# Swapping antibody residues against a Bongovirus protein

A helical methionine sits among the hydrophobic side chains that this antibody Fv brings to its target, a helix-turn-helix DNA binding domain protein from Bongovirus. All structures and effects on binding here are computational judgments of a predicted interface, not measurements.

Target: MITKRELLTIQDNAPLLTVVERELVSSHIEAIDHIHKLEMAVSLIRTAAKKCAEGNYMAATAAIERVPHITQYLTI

Starting antibody: VH: QVQLVQSGAEVKKPGASVKVSCKAFGYTFTDYDIHWVRQAPGQGLEWVGWINPNNGNTNYAQKFQGRVTMTRDTSISTAYMELSRLRSDDTAVYYCARYNLPLYSEEIWGQGTMVTVSS VL: DIQMTQSPSSVSASVGDRVTIACRASESVEIFVNWYQQRPGKAPQLLIYAGKYLQSGVPSRFSGSGSGTDFTLTINSLQPEDFATYYCQQNVLTPFTFGGGTKLEIK

Predicted complex (target, then binder):
């Protein structure tokens, strides 16, 4: 799978790319950034579930309340 | 240009209080939490707490609970940290930082404020 | 509180070397480890977030790995500007504790 670093390298060569190719590279970088935010949100949800199972409801609540803070920057 | 500018160095006696300011520039102040971190001379970093500038909610490390107060003035985009009943082991550089974990965008740190507590 | 144990406390290395710094959490922090670089007299700067993602503008010679309790920062091909102190931090649960730091010195 192509990495964000590889996409940024391609983007640095933008004068050699068509308009469509530049837009596809930029769109792919944005998609990778969304995946990072989703991974963080899922990890917070997992943390909250673990703390809830342990009976630590304060920690569970603190973790779950951060999820909207991340997801508000996801646009579809 | 995004930056955080802190108030100048302070020298205090034990038992006094100190209030450090942190003024934000170049972004919407109420959109990001402000964290406070300190570093004693020659030592590591220690998290003090955070404030949500939008609603004023705070979270403090238990070590500082009852001695630290974090506030903000949204009209001048400034966060404050007040530490009371100072003792010599409170001598440190105090940093404010814009915490932006959800956006993975660049974290911005203030330049630091040296607080010296001595008799 | 989650303790972050960082090792080694200091490293002596030469320009061009590879250096690895370890950080262990006292309980799972999932992916939520940040790595910071601090040059003498300066504020810390974020290098890595969520255990492995490079902050914008950070050179690709820096990499992070790990999840759960064991995390690693690797610096490939050290440059003169990399001689600094490095800190890990967990930010899954408050207080957001730091490791004790690793001072990277020129040999």
């Amino acid at each position: 799978m192509i990495t964000k670093r590889e996409l940024l390298t391609i983007q640095d060569n933008a004068p050699l790319l068509t308009v469509v190719e530049r837009e596809l590279v930029s769109s792919h970088i944005e998609a990778i950034d969304h995946i990072h935010k989703l991974e963080m949100a899922v990890s917070l949800i997992r943390t909250a579930a673990k703390k809830c199972a342990e009976g630590n409801y304060m920690a569970a609540t603190a973790a779950i309340e951060r999820v909207p803070h991340i997801t508000q920057y996801l646009t579809i | 240009q995004v930056q955080l500018v802190q108030s100048g160095a302070e020298v205090k006696k034990p038992g006094a209080s100190v209030k450090v300011s942190c003024k934000a520039f170049g972004y919407t102040f109420t959109d990001y939490d402000i964290h406070w971190v300190r570093q004693a001379p020659g030592q590591g970093l220690e998290w003090v707490g955070w404030i949500n500038p939008n609603n004023g909610n705070t979270n403090y490390a238990q070590k500082f609970q009852g001695r630290v107060t974090m506030t903000r003035d949204t009209s001048i985009s400034t966060a404050y940290m007040e530490l009371s009943r100072l003792r010599s082991d409170d001598t440190a550089v105090y940093y404010c930082a814009r915490y932006n974990l959800p956006l993975y965008s660049e974290e911005i740190w203030g330049q630091g404020t040296m607080v010296t507590v001595s008799s | 509180d989650i303790q972050m144990t960082q090792s080694p406390s200091s490293v002596s290395a030469s320009v061009g070397d590879r250096v690895t710094i370890a950080c262990r959490a006292s309980e799972s922090v999932e992916i939520f480890v940040n790595w910071y670089q601090q040059r003498p007299g300066k504020a810390p700067q974020l290098l890595i977030y969520a255990g492995k993602y490079l902050q914008s503008g950070v050179p690709s010679r820096f990499s992070g790995s790990g999840s759960g309790t064991d995390f690693t920062l690797t610096i490939n091909s050290l440059q003169p500007e990399d001689f600094a102190t490095y800190y890990c931090q967990q930010n899954v649960l408050t207080p957001f504790t730091f490791g004790g730091g690793t001072k990277l010195e020129i040999k």

Numbering runs sequentially along each chain. Each mutant is built on the running best, initially the starting antibody.

1. Light-chain E30I + Y49F replaces a glutamate that lies against target S43 and salt-bridges R46, and a tyrosine that grazes H36. The pair is expected to weaken the complex greatly. No reliable pose emerges, but isoleucine cannot pair with arginine's charge, which may contribute.

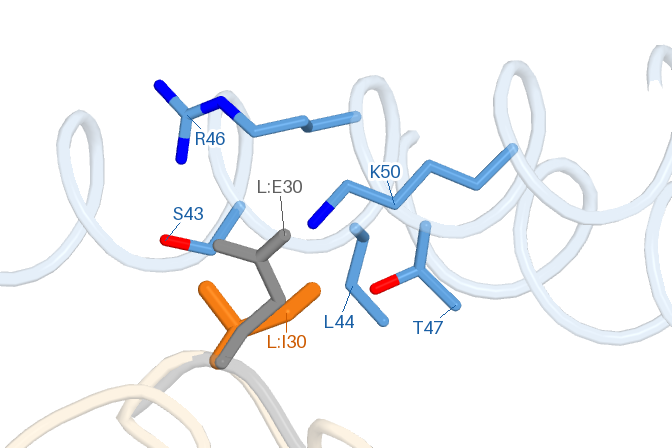
Light-chain E30I is overlaid on the earlier pose near target S43 and R46, with the old side chain gray, the new orange and target residues blue. Dashes in these pictures mark polar contacts in a single prediction; the text counts only contacts that most of the models share.

2. Heavy-chain D33Y + P102H comes with light-chain A50V. The aspartate has no lasting contact, the proline touches target I70, and the alanine touches M40. This mutant loses predicted affinity. Its placement is uncertain, leaving crowding by the larger side chains only a guess.

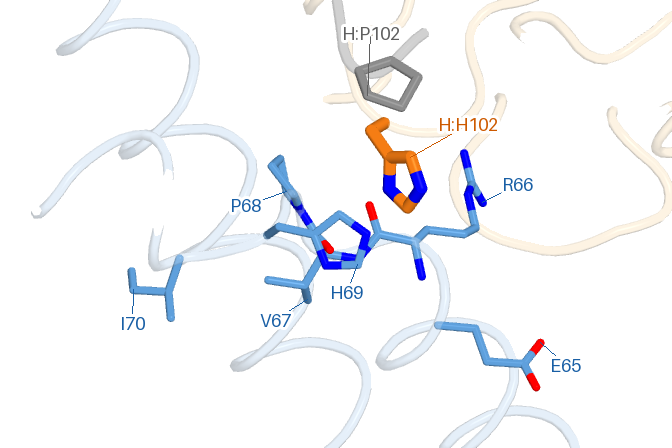
Heavy-chain P102H appears with target P68, H69 and I70.

3. Light-chain I31W + Y53S changes an isoleucine resting on target E39, M40 and S43, and a tyrosine that touches H36 and hydrogen-bonds to E39. The computed verdict is destabilizing for binding. Without a dependable structure, added bulk at one position cannot be separated from a lost ring at the other.

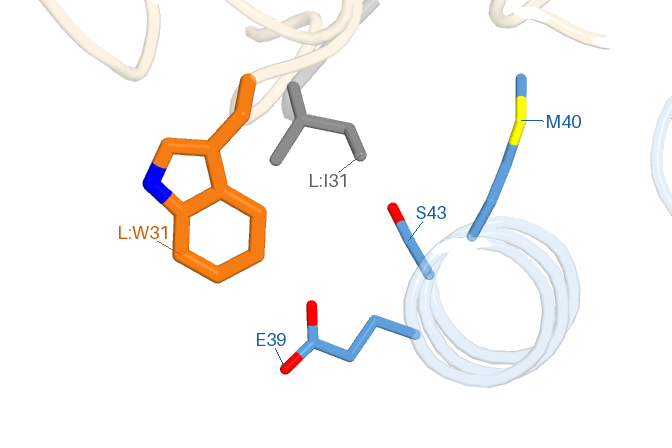
Light-chain I31W appears with target E39, M40 and S43.

4. Heavy-chain L101P + P102W joins light-chain L93V. Heavy-chain L101 has no steady partner, the old proline meets target I70, and light-chain L93 meets target K51 and A59. Predicted affinity declines from the running best. The new contacts are unresolved, though moving a proline could reshape the heavy-chain loop.

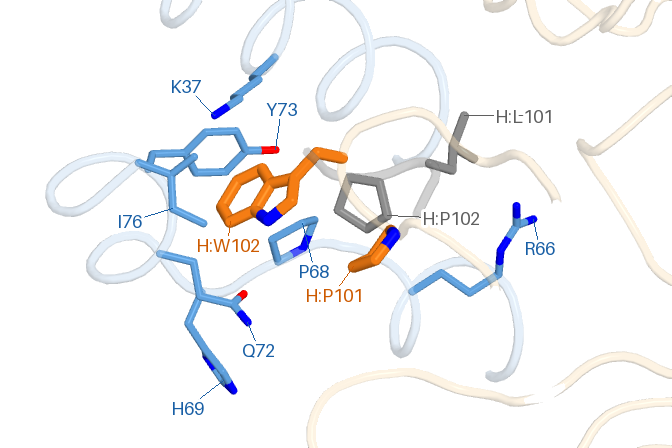
Heavy-chain L101P + P102W appears with target R66, P68 and Y73.

5. Heavy-chain Y104W + light-chain Y53T replaces tyrosines that hydrogen-bond to target D33 and E39, respectively. With these swaps, binding is predicted to go down. The pose is unclear, so disruption of those bonds is only a possible cause.

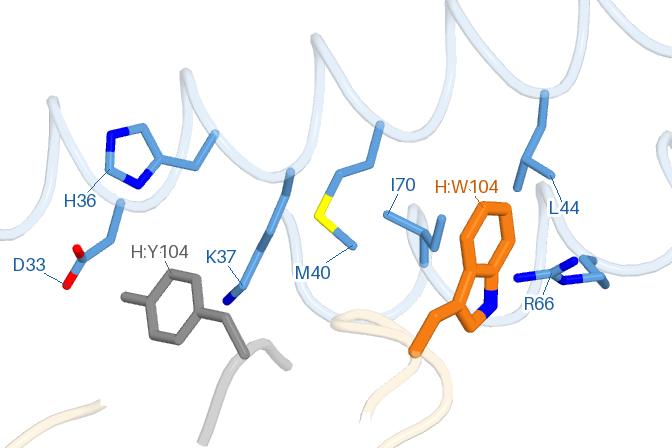
Heavy-chain Y104W is overlaid on the earlier pose near target D33, K37 and M40.

6. Light-chain K52P + Y53R alters a lysine salt-bridged to target E39 and the tyrosine beside H36 and E39. It would seem that this leaves predicted affinity lower. No trustworthy pose explains why, although proline removes the lysine's charge and may strain the loop.

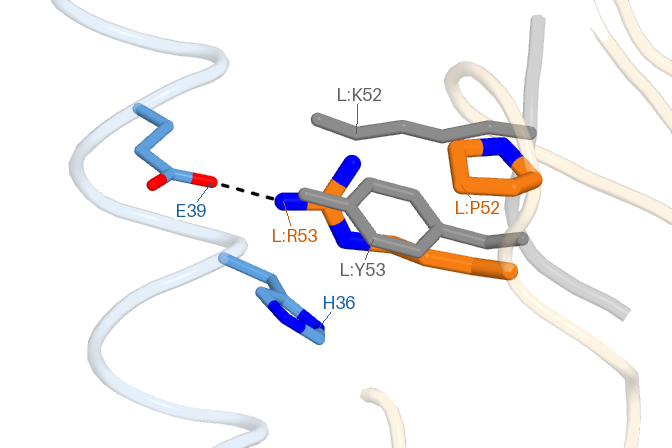
Light-chain K52P + Y53R appears with target H36 and E39.

7. Heavy-chain L103Y + light-chain Y53L replaces a leucine against target K37 and Y73, and the tyrosine at H36 and E39. The pair is expected to strengthen the complex and becomes the running best. The new tyrosine touches target K37 and I70 and hydrogen-bonds to the I70 backbone. The new leucine keeps H36 but gives up the E39 bond, while heavy-chain L101 reaches target R66. The backbone bond may help anchor the loop, but neither swap is tested alone.

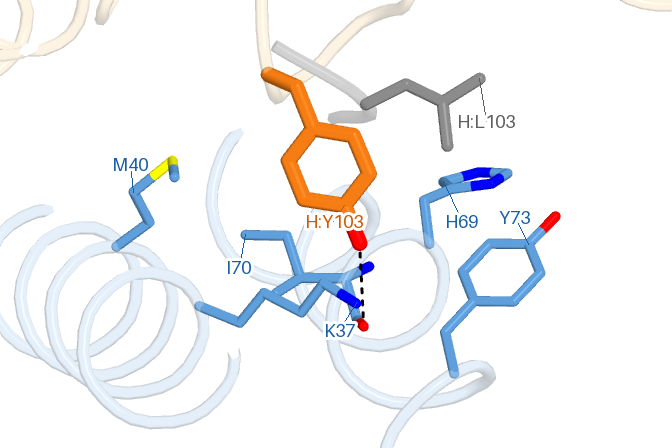
Heavy-chain L103Y appears with target K37, I70 and Y73, the old binder overlaid on the new pose.

8. Heavy-chain Y103W accompanies light-chain Y49M + K52Q. The outgoing residues engage target K37 and I70, M40, and E39, respectively. This mutant loses much of its predicted affinity. Tryptophan retains I70 without the backbone bond, methionine only brushes M40, and glutamine finds no steady partner. The polar and packing losses probably add up.

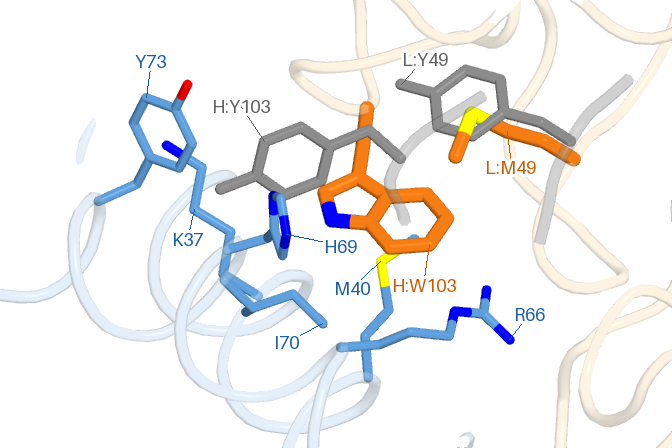
Heavy-chain Y103W + light-chain Y49M appears with target K37, M40 and I70.

9. Heavy-chain L101I and light-chain L53F + L93F replace leucines: the first on target R66, the second on H36, and the third on T47, K51 and A59. The computed verdict is strongly destabilizing. No pose is dependable, but since every swap stays hydrophobic, shape may be the problem.

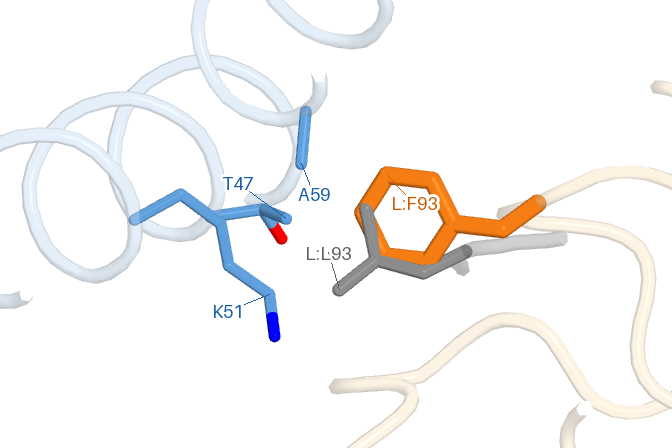
Light-chain L93F appears with target T47, K51 and A59.

10. Light-chain E30D + L53Y + L93D changes the salt-bridge partner of target R46, the leucine on H36, and the leucine on T47, K51 and A59. Predicted affinity declines steeply from the running best. The aspartates bridge to R46 and K51 and tyrosine regains E39, but light-chain K52 loses its bridge and heavy-chain L101 leaves target R66. A charge pair at light-chain 93 may poorly repay the lost packing, since charged groups must shed water to meet.

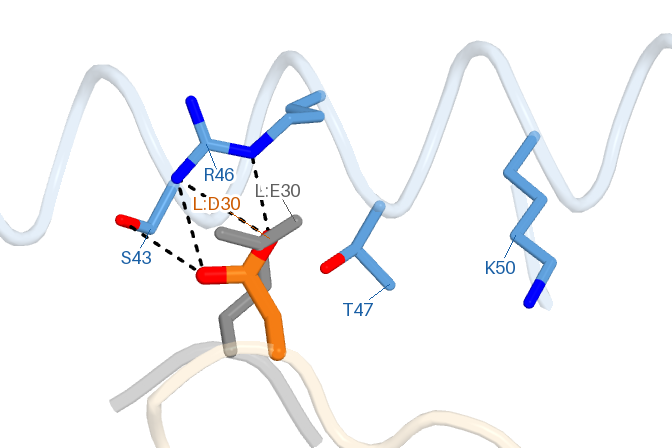
Light-chain E30D appears with target S43 and R46.

11. Heavy-chain P102S + S105R comes with light-chain F96W. The proline rests on target H69 and I70, the serine has no regular partner, and the phenylalanine skims R66. Binding is predicted to go down. Tryptophan settles against R66, but the new serine only grazes K37 and M40, and the new arginine holds nothing steadily. Lost proline packing may matter, as may light-chain K52 releasing target E39.

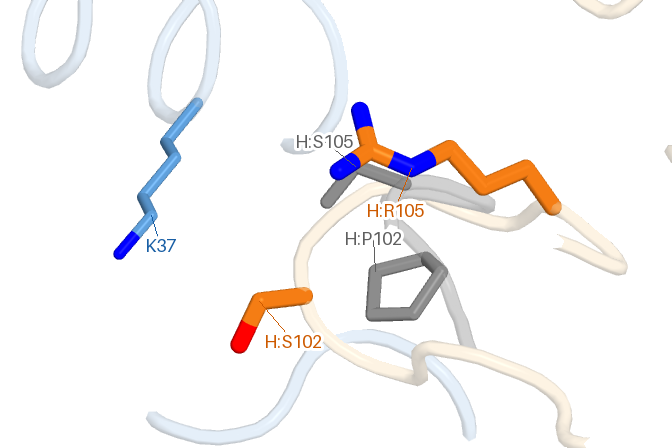
Heavy-chain P102S + S105R appears with target K37, the old binder overlaid on the new pose.

12. Heavy-chain L101D + Y103M and light-chain E30N change the partners of target R66, of K37 and I70, and of S43 and R46. Predicted affinity would seem to end up far lower. The arrangement is uncertain, but methionine lacks tyrosine's hydroxyl and asparagine cannot form a salt bridge, both plausible costs.

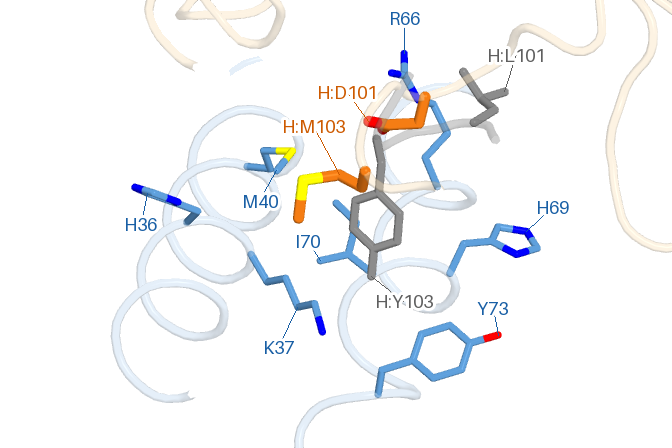
Heavy-chain L101D + Y103M is overlaid on the earlier pose near target K37, R66 and I70.

13. Light-chain E30R + I31S + Y49N replaces the glutamate at target R46, the isoleucine on M40 and S43, and the tyrosine on M40. These swaps are expected to weaken the complex sharply. No clear pose results, although repulsion from R46 and poorer hydrophobic cover for M40 are reasonable suspects.

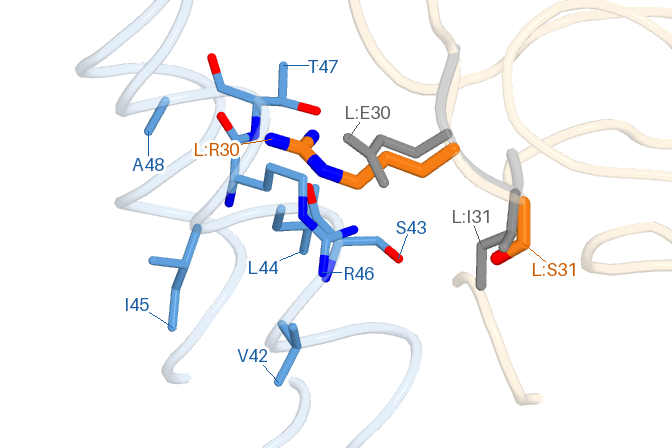
Light-chain E30R + I31S is overlaid on the earlier pose near target S43, R46 and T47.

14. Heavy-chain P102Y joins light-chain F32L + K52W. The proline touches target H69 and I70, the phenylalanine covers M40, S43 and L44, and the lysine pairs with E39. This mutant gains predicted affinity and becomes the running best. Tyrosine spreads across target K37, P68, Q72 and Y73, hydrogen-bonding to the Q72 backbone. Leucine keeps the phenylalanine's partners, and tryptophan trades the salt bridge for packing against H36. Heavy-chain Y103 now bonds to target D33, and heavy-chain Y104 reaches target L44. Broader packing probably helps, though no single swap can take the credit.

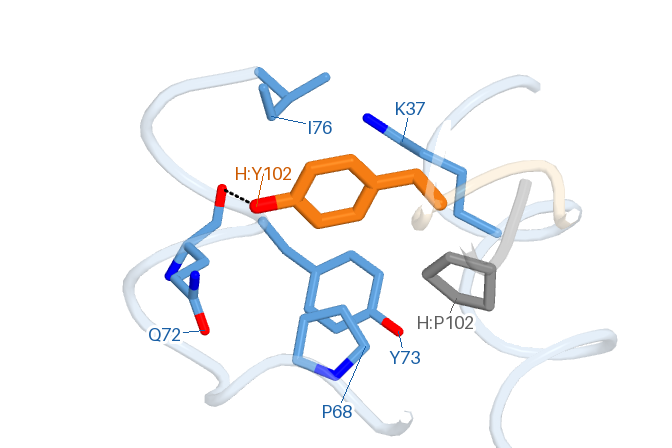
Heavy-chain P102Y appears with target K37, P68, Q72 and Y73, the old binder overlaid on the new pose.

15. Heavy-chain Y99F + Y104Q replaces tyrosines that hydrogen-bond to target R66; the latter bonds to its backbone and lies against M40, L44 and R66. The computed verdict is destabilizing. Phenylalanine makes no lasting contact, glutamine turns to target Y73, and heavy-chain Y102 leaves target K37 and P68. A looser hold around R66 is a likely reason.

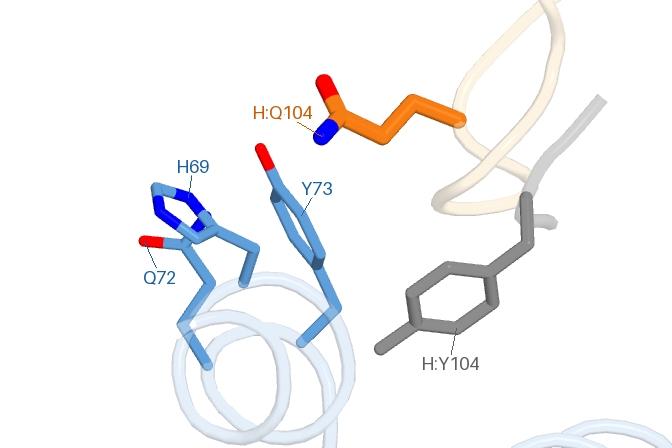
Heavy-chain Y104Q appears with target H69, Q72 and Y73, the old binder overlaid on the new pose.

16. Heavy-chain Y102S + Y104F and light-chain L32F replace the tyrosines bonded to the target backbone at Q72 and R66, and the leucine on M40, S43 and L44. Predicted affinity falls far below the running best. Both phenylalanines preserve the packing, but the heavy-chain one lacks the R66 bond. Serine bonds to the H69 backbone and touches Y73, covering much less than tyrosine did. Heavy-chain Y103 also loses its bond to target D33, suggesting that the whole loop is unsettled.

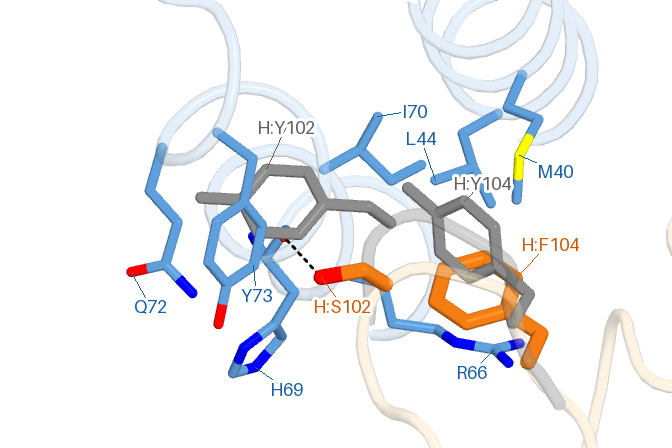
Heavy-chain Y102S + Y104F appears with target M40, R66, H69 and Y73.

The overall best is mutant 14, carrying heavy-chain P102Y + L103Y and light-chain F32L + K52W + Y53L. Its predicted binding is far better than the starting antibody's, with moderate confidence in the modelled interface.

Final antibody: VH: QVQLVQSGAEVKKPGASVKVSCKAFGYTFTDYDIHWVRQAPGQGLEWVGWINPNNGNTNYAQKFQGRVTMTRDTSISTAYMELSRLRSDDTAVYYCARYNLYYYSEEIWGQGTMVTVSS VL: DIQMTQSPSSVSASVGDRVTIACRASESVEILVNWYQQRPGKAPQLLIYAGWLLQSGVPSRFSGSGSGTDFTLTINSLQPEDFATYYCQQNVLTPFTFGGGTKLEIK

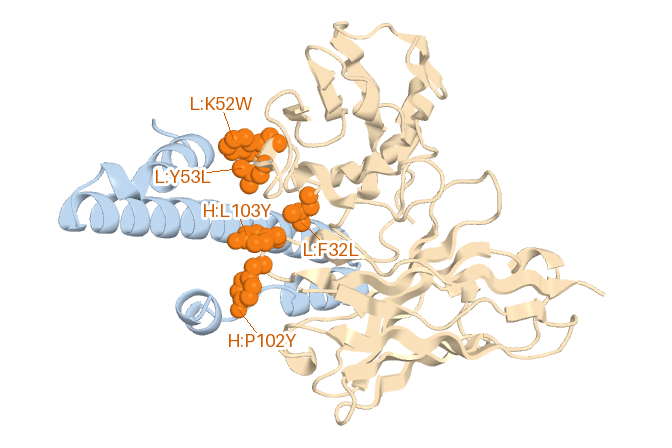
The final complex shows the target in pale blue, the binder in pale orange and side chains changed from the start as orange spheres.

On the heavy chain, the predictions favor a tyrosine-rich third loop, where rings supply packing and hydroxyls can supply hydrogen bonds. Heavy-chain Y102 reaches the target's P68 to Y73 stretch, heavy-chain Y103 spans target D33, K37 and M40, and heavy-chain Y99 and Y104 hold target R66.

On the light chain, they favor hydrophobic cover for target M40 from positions 31, 32, 49 and 50. Tryptophan at 52 and leucine at 53 suit target H36, glutamate at 30 suits target R46, and leucine at 93 suits target T47 and K51. Polar bonds to target E39 appear dispensable in this setting.

Because the swaps always come in groups, advice on any one position is an inference. The predictions argue against stripping rings or hydroxyls from the heavy-chain tyrosines, removing the negative charge facing target R46, introducing loop prolines, or trading hydrophobic packing for small polar or charged side chains.